A histidine on one helix of the target, a short chain dehydrogenase from Bacillales, lies against the first helix of an 85-residue minibinder. The binder also pairs a strand with a target strand and rests its second helix on another target helix. Every structure and outcome here is a computed prediction, not a laboratory measurement.

Target sequence, possibly a single domain: MDKTVVITGSNSGIGKAAAFRFAEEGYRVVMACRNLEKSKTVQQEIIKATNHPQIDLLALDISSFESIHRFHSYVNEAYPKIDILTIMQPF

Starting binder: DNLIRKKIYELANLFSESYPSIDIFIIPPLKKGEKVSPDEEYPGFLIEIFRKKGEEEEEEEFSEEAKRIRKMHKEIIKNYYKSLQ

The predicted pose of the binder on its target:
């Protein structure tokens, strides 16, 4: 499969469950998370559980316009195609 | 909070402009204490499919792929809630 999904808040809860499911479906998963240290653990957990190595991890603080623009700028340069963006709305 | 919604739409708009074929889904926060029946998922009904700026919302214009992915998100949410029981 040649499809890519970006999932915000994917180190916990529904976002983590989504990252697992899209990895099982064969998508390249871009985890967009605020806490990279915690998220690296989840990234490795998903890779091991699904045998799917295409799990990328990038920093995003959705509460910050600056972080949003830097994230978009980086992704736009690094990923020629993004098929799905899943935004986990924070409390 | 209207401020966080503004930031969410900023992110969605940026990606919609850069990736013309992108499907964008906004998933509301998990409500404390909410339970979901196996056959009826109330959180799944809150999934928002983002519309490109200036486009009219018409349910019949969602692609079959977008509808499939929305259903997949509903299943993810349902299964997550079941795991909390």
């Amino acid at each position: 499969m040649d499809k890519t999904v970006v999932i915000t808040g994917s180190n916990s809860g529904i976002g983590k469950a989504a990252a697992f499911r899209f990895a099982e479906e064969g998508y390249r998963v871009v985890m967009a998370c605020r806490n990279l240290e915690k998220s690296k653990t989840v990234q490795q957990e998903i890779i091991k559980a699904t045998n799917h190595p295409q799990i990328d991890l990038l920093a995003l603080d959705i509460s910050s316009f600056e972080s949003i623009h830097r994230f978009h700028s980086y992704v736009n340069e690094a990923y020629p195609k993004i098929d799905i963006l899943t935004i986990m709305q924070p409390f | 909070d209207n401020l966080i919604r503004k930031k969410i739409y900023e992110l969605a708009n940026l990606f919609s402009e850069s990736y013309p074929s992108i499907d964008i889904f906004i998933i509301p926060p998990l409500k404390k204490g909410e339970k979901v029946s196996p056959d009826e998922e109330y959180p799944g009904f809150l999934i928002e499919i983002f519309r490109k700026k200036g486009e009219e919302e018409e349910e019949e214009e969602f692609s079959e792929e977008a509808k499939r992915i929305r259903k997949m998100h509903k299943e993810i949410i349902k299964n997550y809630y079941k795991s909390l029981q």

Mutations always refer to the binder. Each variant is made from, and compared with, the best design so far, called the parent sequence.

## Variant 1

True or false: Ala12Gln, Leu14Asn and Ile26Ala together strengthen predicted binding.

Result: False; predicted binding gets weaker. Asn14 keeps its contacts with target His72 but leaves His69, and Ala26 no longer packs against target Ile87. Gln12, like the alanine, only grazes the target's strand. Reduced nonpolar contact may contribute, though no mutation is isolated.

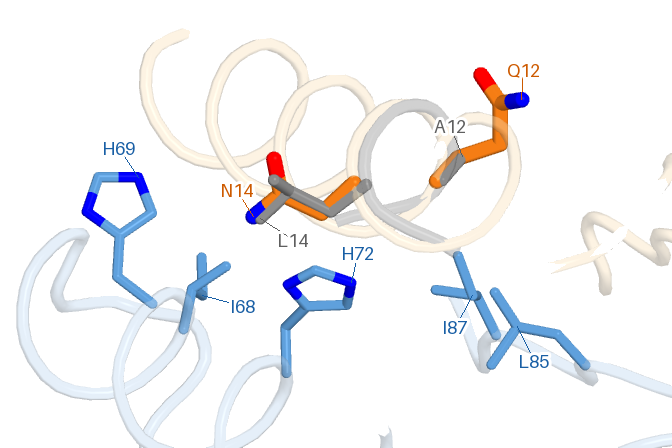
Leu14Asn and Ala12Gln near target His69, His72, Leu85 and Ile87, with old side chains gray, new ones orange and target residues blue. Each close-up shows one of several predicted models, with close polar atoms joined by dashes; the description keeps to bonds found in a majority of the models.

## Variant 2

In which direction, if any, do Ile4Met, Leu30Ile and Ile69Leu move predicted binding?

Result: No directional change. Met4 retains target Ser63 and Pro90 but loses Ile62. Leu69 covers target Phe22 and Ile84 as before, and loop position 30 stays peripheral. These similar-sized hydrophobic swaps appear tolerated.

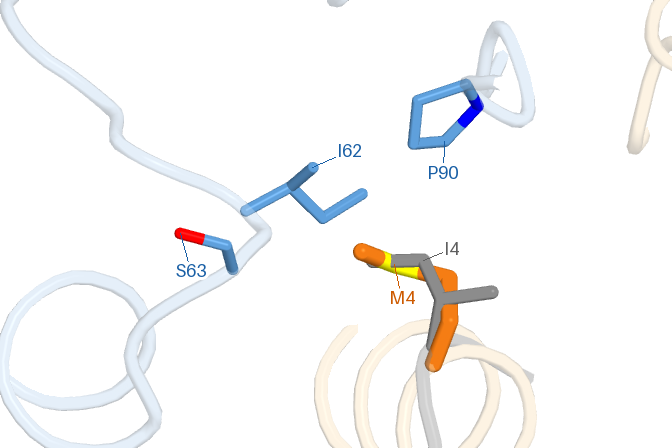
Ile4Met beside target Ile62, Ser63 and Pro90.

## Variant 3

Is the variant with Leu11Ile, Leu14His, Phe15Met and Tyr19Leu a poorer predicted binder than the parent sequence?

Result: Yes, far poorer. Contacts thin all along the first helix: Ile11 loses target Ile62 and Ile87, His14 loses His69, and Met15 loses Phe71 and Val75. Just beyond it, Leu19 lacks the hydroxyl that hydrogen-bonded to the backbone of target Val75 and Tyr79. The losses plausibly add up.

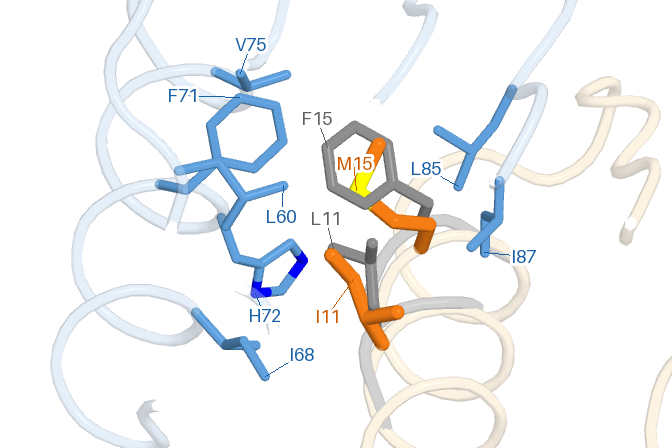
Leu11Ile and Phe15Met among target Ile68, Phe71, His72, Val75 and Ile87.

## Variant 4

Do Ala12Leu, Tyr19Gln, Phe25Leu and Ile26Met sacrifice predicted binding strength?

Result: Yes, the prediction is weaker. On the binder's strand, Leu25 keeps its backbone hydrogen bonds but stops packing on target Ile84, while Met26 shifts from target Ile87 to Gln89. Gln19 trades the tyrosine's hydrogen bonds for others to target Asn76 and Ile82, and Leu12 adds no real contact. Intact strand pairing seems insufficient by itself.

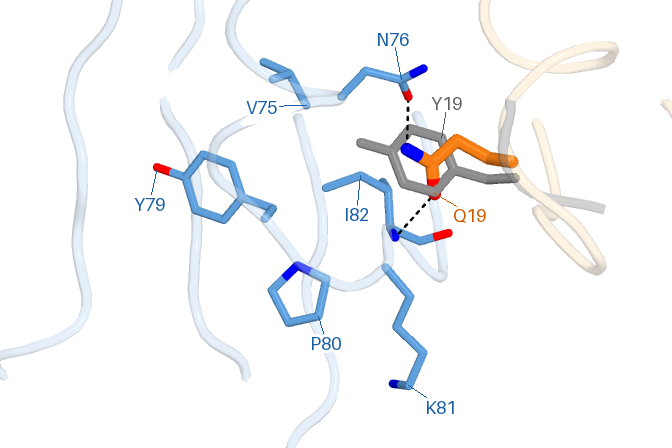
Tyr19Gln near target Val75, Asn76, Tyr79 and Ile82.

## Variant 5

Is binding expected to get worse or better with Glu10Lys, Leu11Val and Arg68Gln?

Result: Most likely neither. Lys10 still lies on target Phe65 but loses the hydrogen bond to His69. The shorter Val11 gives up target Phe71 while holding Ile62, Ile68 and Ile87, which may be enough. Binder Arg68 had little contact to lose.

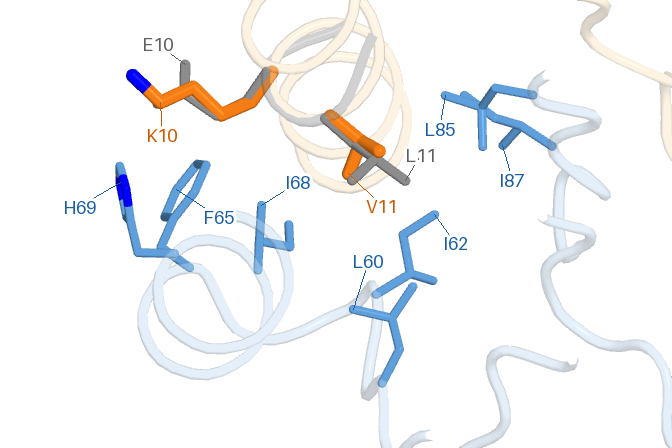
Leu11Val and Glu10Lys near target Ile62, Phe65, Ile68 and His69.

## Variant 6

True or false: Ala12Leu, Asp23Glu, Met72Ile and Ile76Leu strengthen predicted binding.

Result: False; it weakens. The mutated positions hardly explain this, since 23, 72 and 76 keep their partners and Leu12 makes no steady contact. Elsewhere, binder Leu11 loses target Phe71 and binder His73 stops packing on target Thr86. Every enlargement of Ala12 comes in a weaker variant, though never alone.

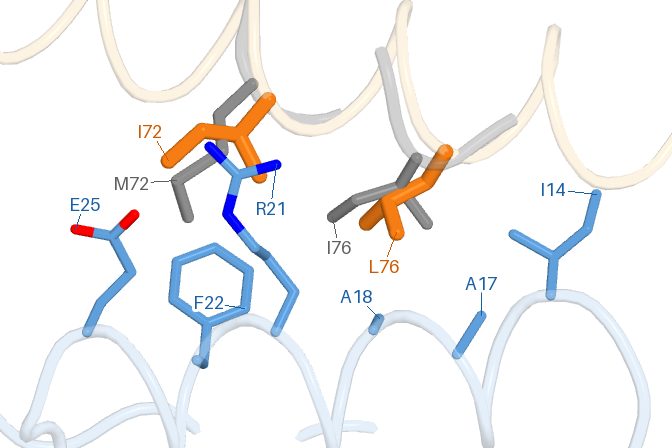
Ile76Leu and Met72Ile against target Ala17, Ala18, Arg21, Phe22 and Glu25.

## Variant 7

Which way does predicted binding move with Ile8Thr, Phe15Gln, Ile26Leu and Glu75Val?

Result: It stays about level. Gln15 gives up target Phe71 and Val75 but keeps Leu85 and hydrogen-bonds to His72, perhaps in compensation. Thr8 loses target Ile62, while Leu26 holds Ile87. Val75 on the binder cannot form the salt bridge to target Arg21, so that bridge appears dispensable here.

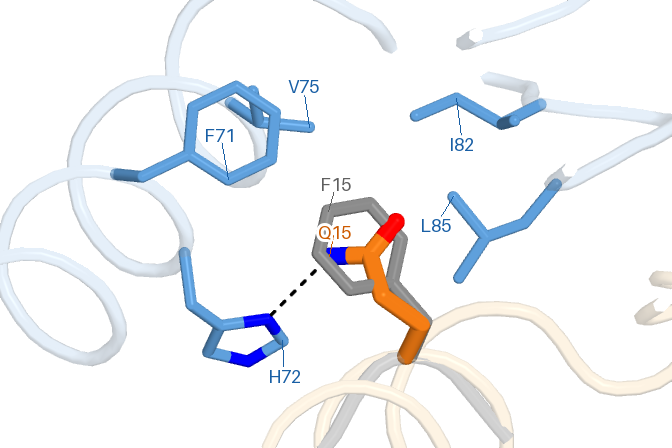
Phe15Gln beside target Phe71, His72, Val75 and Leu85.

## Variant 8

Do Arg5Leu, Phe15Gly and Ile76Leu make a poorer predicted binder?

Result: Yes, a much poorer one. Gly15 has no side chain to cover target Phe71, His72, Val75 and Leu85, and glycine also tends to destabilize helices. That makes it the leading suspect, although Leu5 loses the hydrogen bond to target Gln89 and Leu76 loses contact with target Arg21.

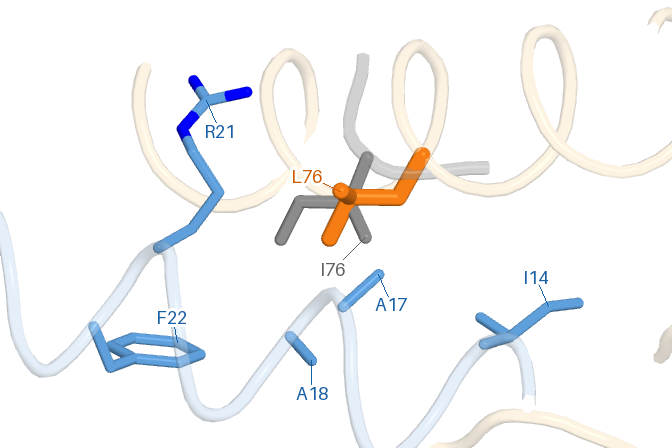
Ile76Leu near target Ala17, Ala18 and Arg21.

## Variant 9

Is predicted strength sacrificed by Phe15Arg, Asp23Asn and Glu75Pro?

Result: Yes, severely. The binder cannot be placed with confidence, so its new contacts are unknown. Chemistry suggests possible causes: Arg15 brings a charge to a largely nonpolar patch, and Pro75 interrupts the second helix's backbone hydrogen bonding. Asn23 is a milder change at a position that paired through its backbone.

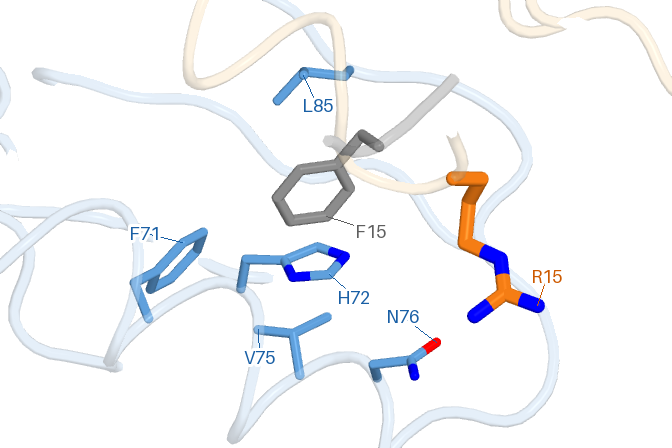
Phe15Arg, laid onto the parent's pose, near target Phe71, His72, Val75 and Leu85.

## Variant 10

Would you expect worse or better binding from Ile8Val, Leu11Met, Ile27Val and Pro29Trp?

Result: Most likely neither. Flexible Met11 leaves target Ile62 but reaches Thr8, Leu60 and Leu85. Meanwhile, Val8 loses target Ile62, Val27 loses Thr86, and Trp29 exchanges packing on Gln89 and Phe91 for a backbone hydrogen bond to Gln89. Gains and losses may cancel.

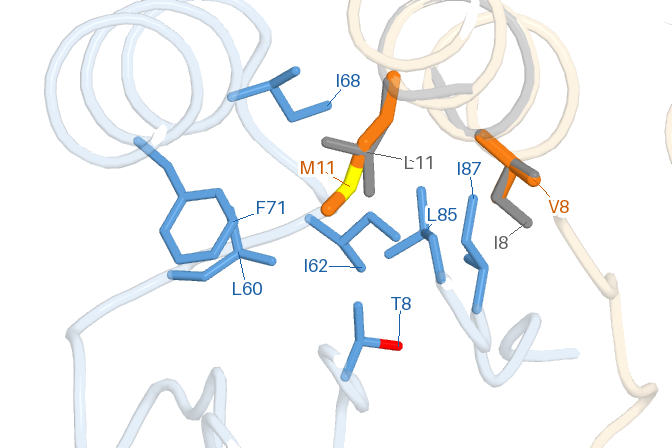
Leu11Met and Ile8Val among target Thr8, Leu60, Ile62 and Ile87.

## Variant 11

True or false: Pro28Arg, Ala66Gln and Tyr81Phe strengthen predicted binding.

Result: True, predicted binding improves, and this becomes the parent sequence. Arg28 packs on target Gln89, which the proline only brushed, and removing proline may suit the strand. Phe81, on the second helix, gains nonpolar contact with target Ile14. Position 66 stays clear of the target. The credit cannot be divided among them.

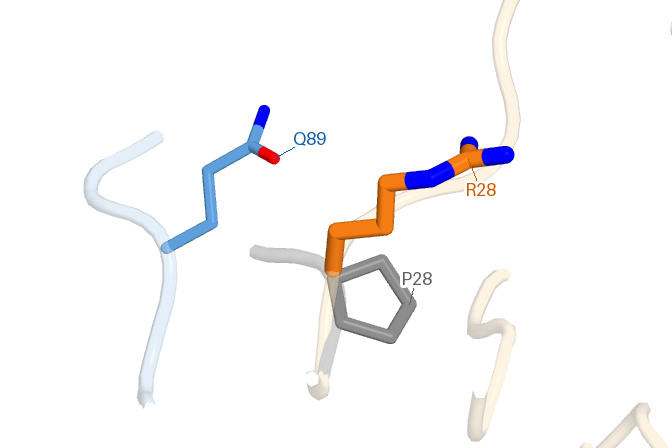
Pro28Arg beside target Gln89.

## Variant 12

For Ile4Met, Pro43Lys, Phe45Ile and Met72Leu, what is the direction of any predicted change in binding?

Result: Upward, and all these mutations enter the parent sequence. The contacts do not explain the gain. Met4 has the same partners as isoleucine, and Lys43 sits away from the target. Ile45, on the second strand, keeps target Phe91 but loses Ile14, and Leu72 keeps target Arg21 and Phe22 but loses Glu25. Binder Phe81 also leaves target Ile14.

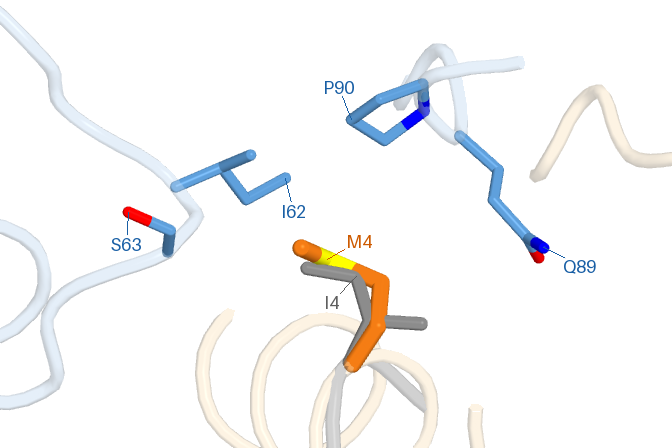
Ile4Met near target Ile62, Ser63 and Pro90.

## Variant 13

Is the variant with Leu14Ala, Tyr19Arg, Ile26Ala and Leu72Ile a poorer predicted binder?

Result: No, an equivalent one. Arg19 takes over the tyrosine's role of donating hydrogen bonds to the target backbone, at Val75, Tyr79 and Pro80. Ile72 keeps the leucine's partners. Ala14 loses target His69 and Ala26 hardly reaches Ile87, suggesting that these same losses need not explain variant 1.

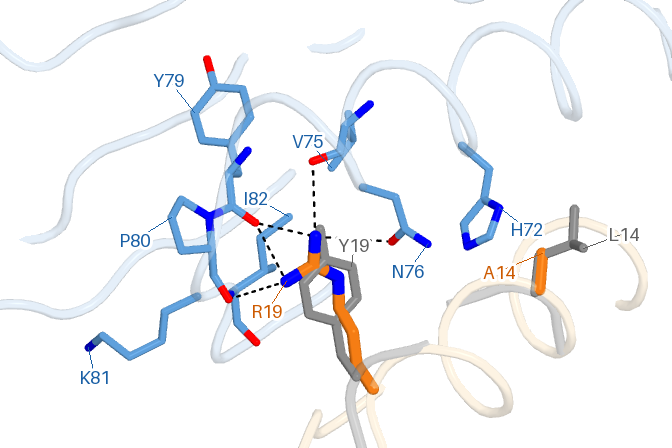
Tyr19Arg and Leu14Ala near target His72, Val75, Tyr79 and Pro80.

## Variant 14

Do Phe15Asn, Ile27Phe, Pro29Ala and Ile45Met sacrifice predicted strength?

Result: Yes, modelled strength falls. Asn15 retains only target Leu85, without the His72 hydrogen bond that the longer glutamine made. Ala29 and Met45 both leave target Phe91, and Ala29 also leaves Gln89. Phe27 adds target Ile14 and Thr86, apparently without making up the difference.

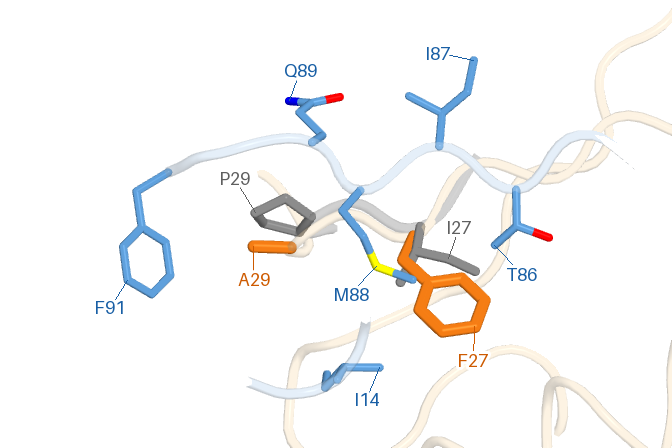
Ile27Phe and Pro29Ala near target Ile14, Thr86, Gln89 and Phe91.

## Variant 15

Does predicted binding get worse or better with Lys7His, Leu72Ile and Ile76Thr?

Result: Most likely neither. His7 preserves the hydrogen bond to the backbone of target Ser63 and adds contact with Ile62 and Ser64. The smaller Thr76 stays on target Ala17 and Ala18 but loses Arg21 and Phe22, which Ile72 still covers.

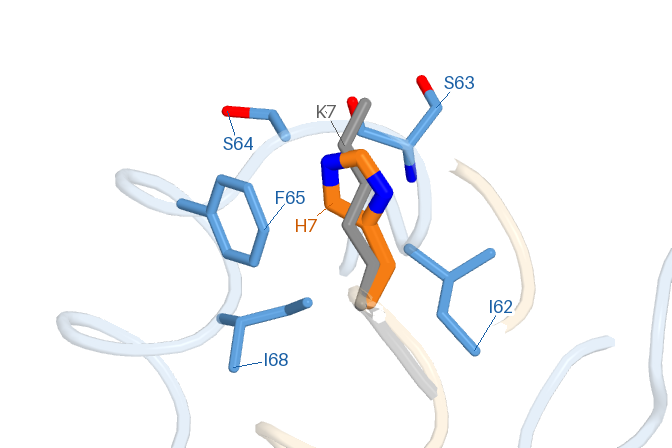
Lys7His against target Ile62, Ser63, Ser64, Phe65 and Ile68.

## Variant 16

True or false: Met4Ile, Tyr19Asn, Tyr42Glu and Ile45Phe strengthen predicted binding.

Result: False; it is essentially unchanged. Asn19 loses the tyrosine's hydrogen bonds but packs on target Ile82 and bonds to its backbone. Ile4 loses target Ser63, Phe45 trades target Phe91 for Ile14, and Glu42 makes no contact. Reverting positions 4 and 45 without clear cost hints that neither drives the gain in variant 12.

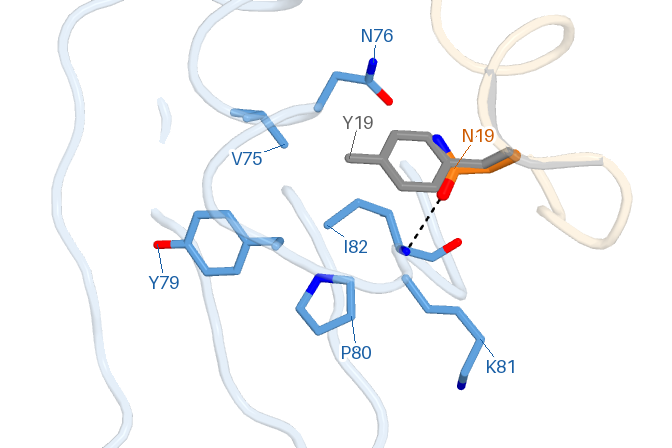
Tyr19Asn near target Val75, Tyr79, Lys81 and Ile82.

## Variant 17

In which direction do Lys7His, Glu10His, Leu11Val and Glu65Asp shift predicted binding?

Result: In neither. His7 again spreads along the target's Ser63 loop, His10 hydrogen-bonds to target His69 as glutamate did, and Val11 keeps the leucine's partners. The shorter Asp65 loses the salt bridge to target Lys3, with no evident net cost.

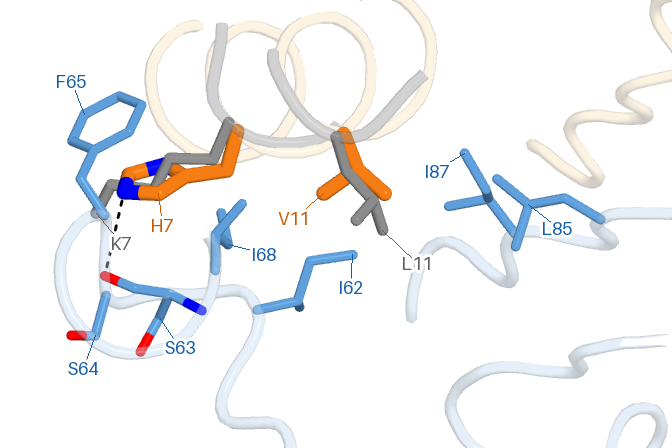
Lys7His and Leu11Val near target Ile62, Ser63, Ile68 and Ile87.

## Variant 18

Do Asp23His, Ile45Val and His73Phe give a poorer predicted binder?

Result: No, a comparable one. His23 pairs with target Asp83 and Leu85 through its backbone, so the side chain probably matters little. Phe73 loses the hydrogen bond to target Thr86, but its ring still packs on Thr86 and Phe22. Val45 touches target Ile14 as well as Phe91.

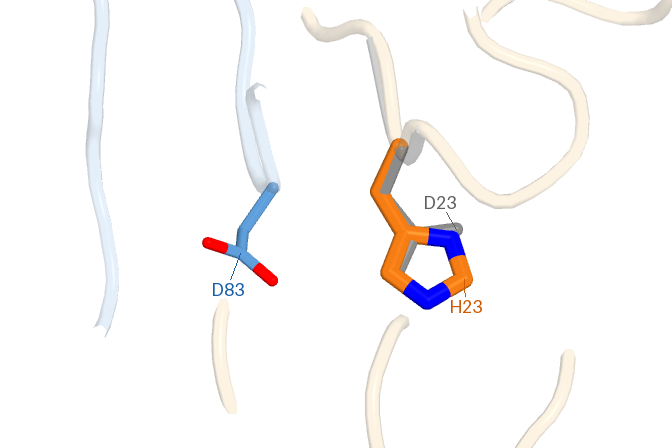
Asp23His beside target Asp83.

## Variant 19

Do Leu3Phe, Leu11Met, Phe15Ile and Tyr19Phe sacrifice predicted strength?

Result: No, modelled strength is preserved. Ile15 loses target Phe71 and Val75, yet Met11 reaches Phe71 and Phe19 packs on Val75, so neighbors may fill in. Phe19 gives up the hydroxyl's hydrogen bonds, and Phe3 leaves target Phe65.

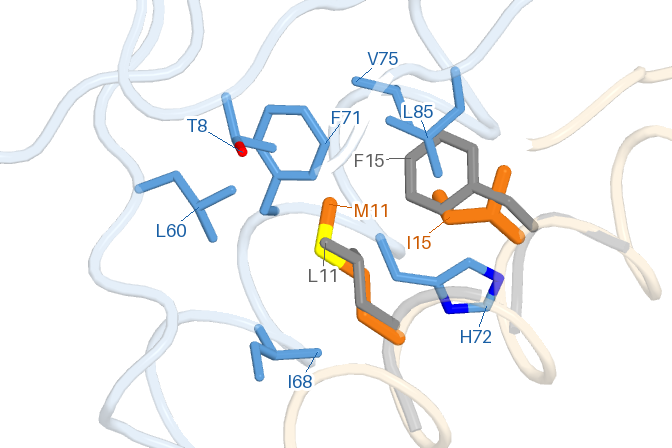
Leu11Met and Phe15Ile among target Leu60, Phe71, His72, Val75 and Leu85.

## What the predictions favor

The best design is variant 12, which carries Ile4Met, Pro28Arg, Pro43Lys, Phe45Ile, Ala66Gln, Met72Leu and Tyr81Phe. Its interface is confidently modelled, and its predicted binding is far better than that of the starting binder.

Final binder: DNLMRKKIYELANLFSESYPSIDIFIIRPLKKGEKVSPDEEYKGILIEIFRKKGEEEEEEEFSEEQKRIRKLHKEIIKNYFKSLQ

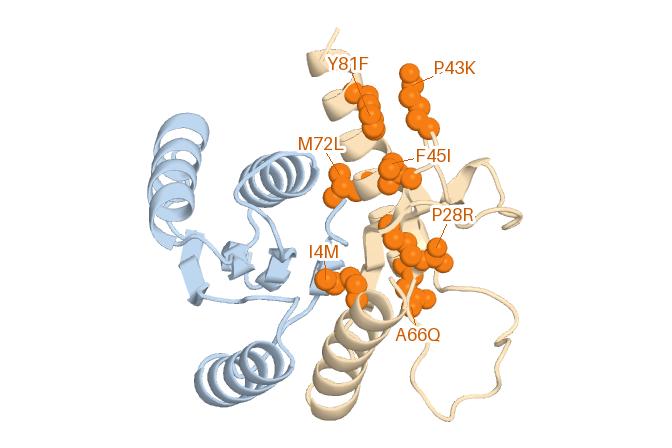
The final complex, with the target pale blue, the binder pale orange and side chains that differ from the start as orange spheres.

Along the first helix, the predictions favor nonpolar side chains at binder positions 4, 8 and 11, facing target Ile62, Ile68 and Ile87. Leucine, valine and methionine all fit at 11. Position 15 suits phenylalanine against target Phe71, His72, Val75 and Leu85, although glutamine and isoleucine pass alongside other changes. Position 7 takes lysine or histidine to bond with the target's Ser63 backbone, while 19 accepts aromatic or hydrogen-bonding residues beside target Ile82.

Binder positions 23, 25 and 27 pair through their backbone with target Asp83 to Gln89. The best design supports this with Phe25 over target Ile84, Arg28 on target Gln89, and Pro29 and Ile45 on target Phe91. On the second helix, mostly hydrophobic side chains at 69, 72, 73 and 76 cover the area around target Ala18 and Phe22, while the salt bridges appear optional.

Since mutations always come in groups, the warnings are inferences. The predictions argue against glycine, arginine or asparagine at 15, larger residues at 12, proline within the second helix, and thinning the contacts of 11, 14, 15 and 19 all at once.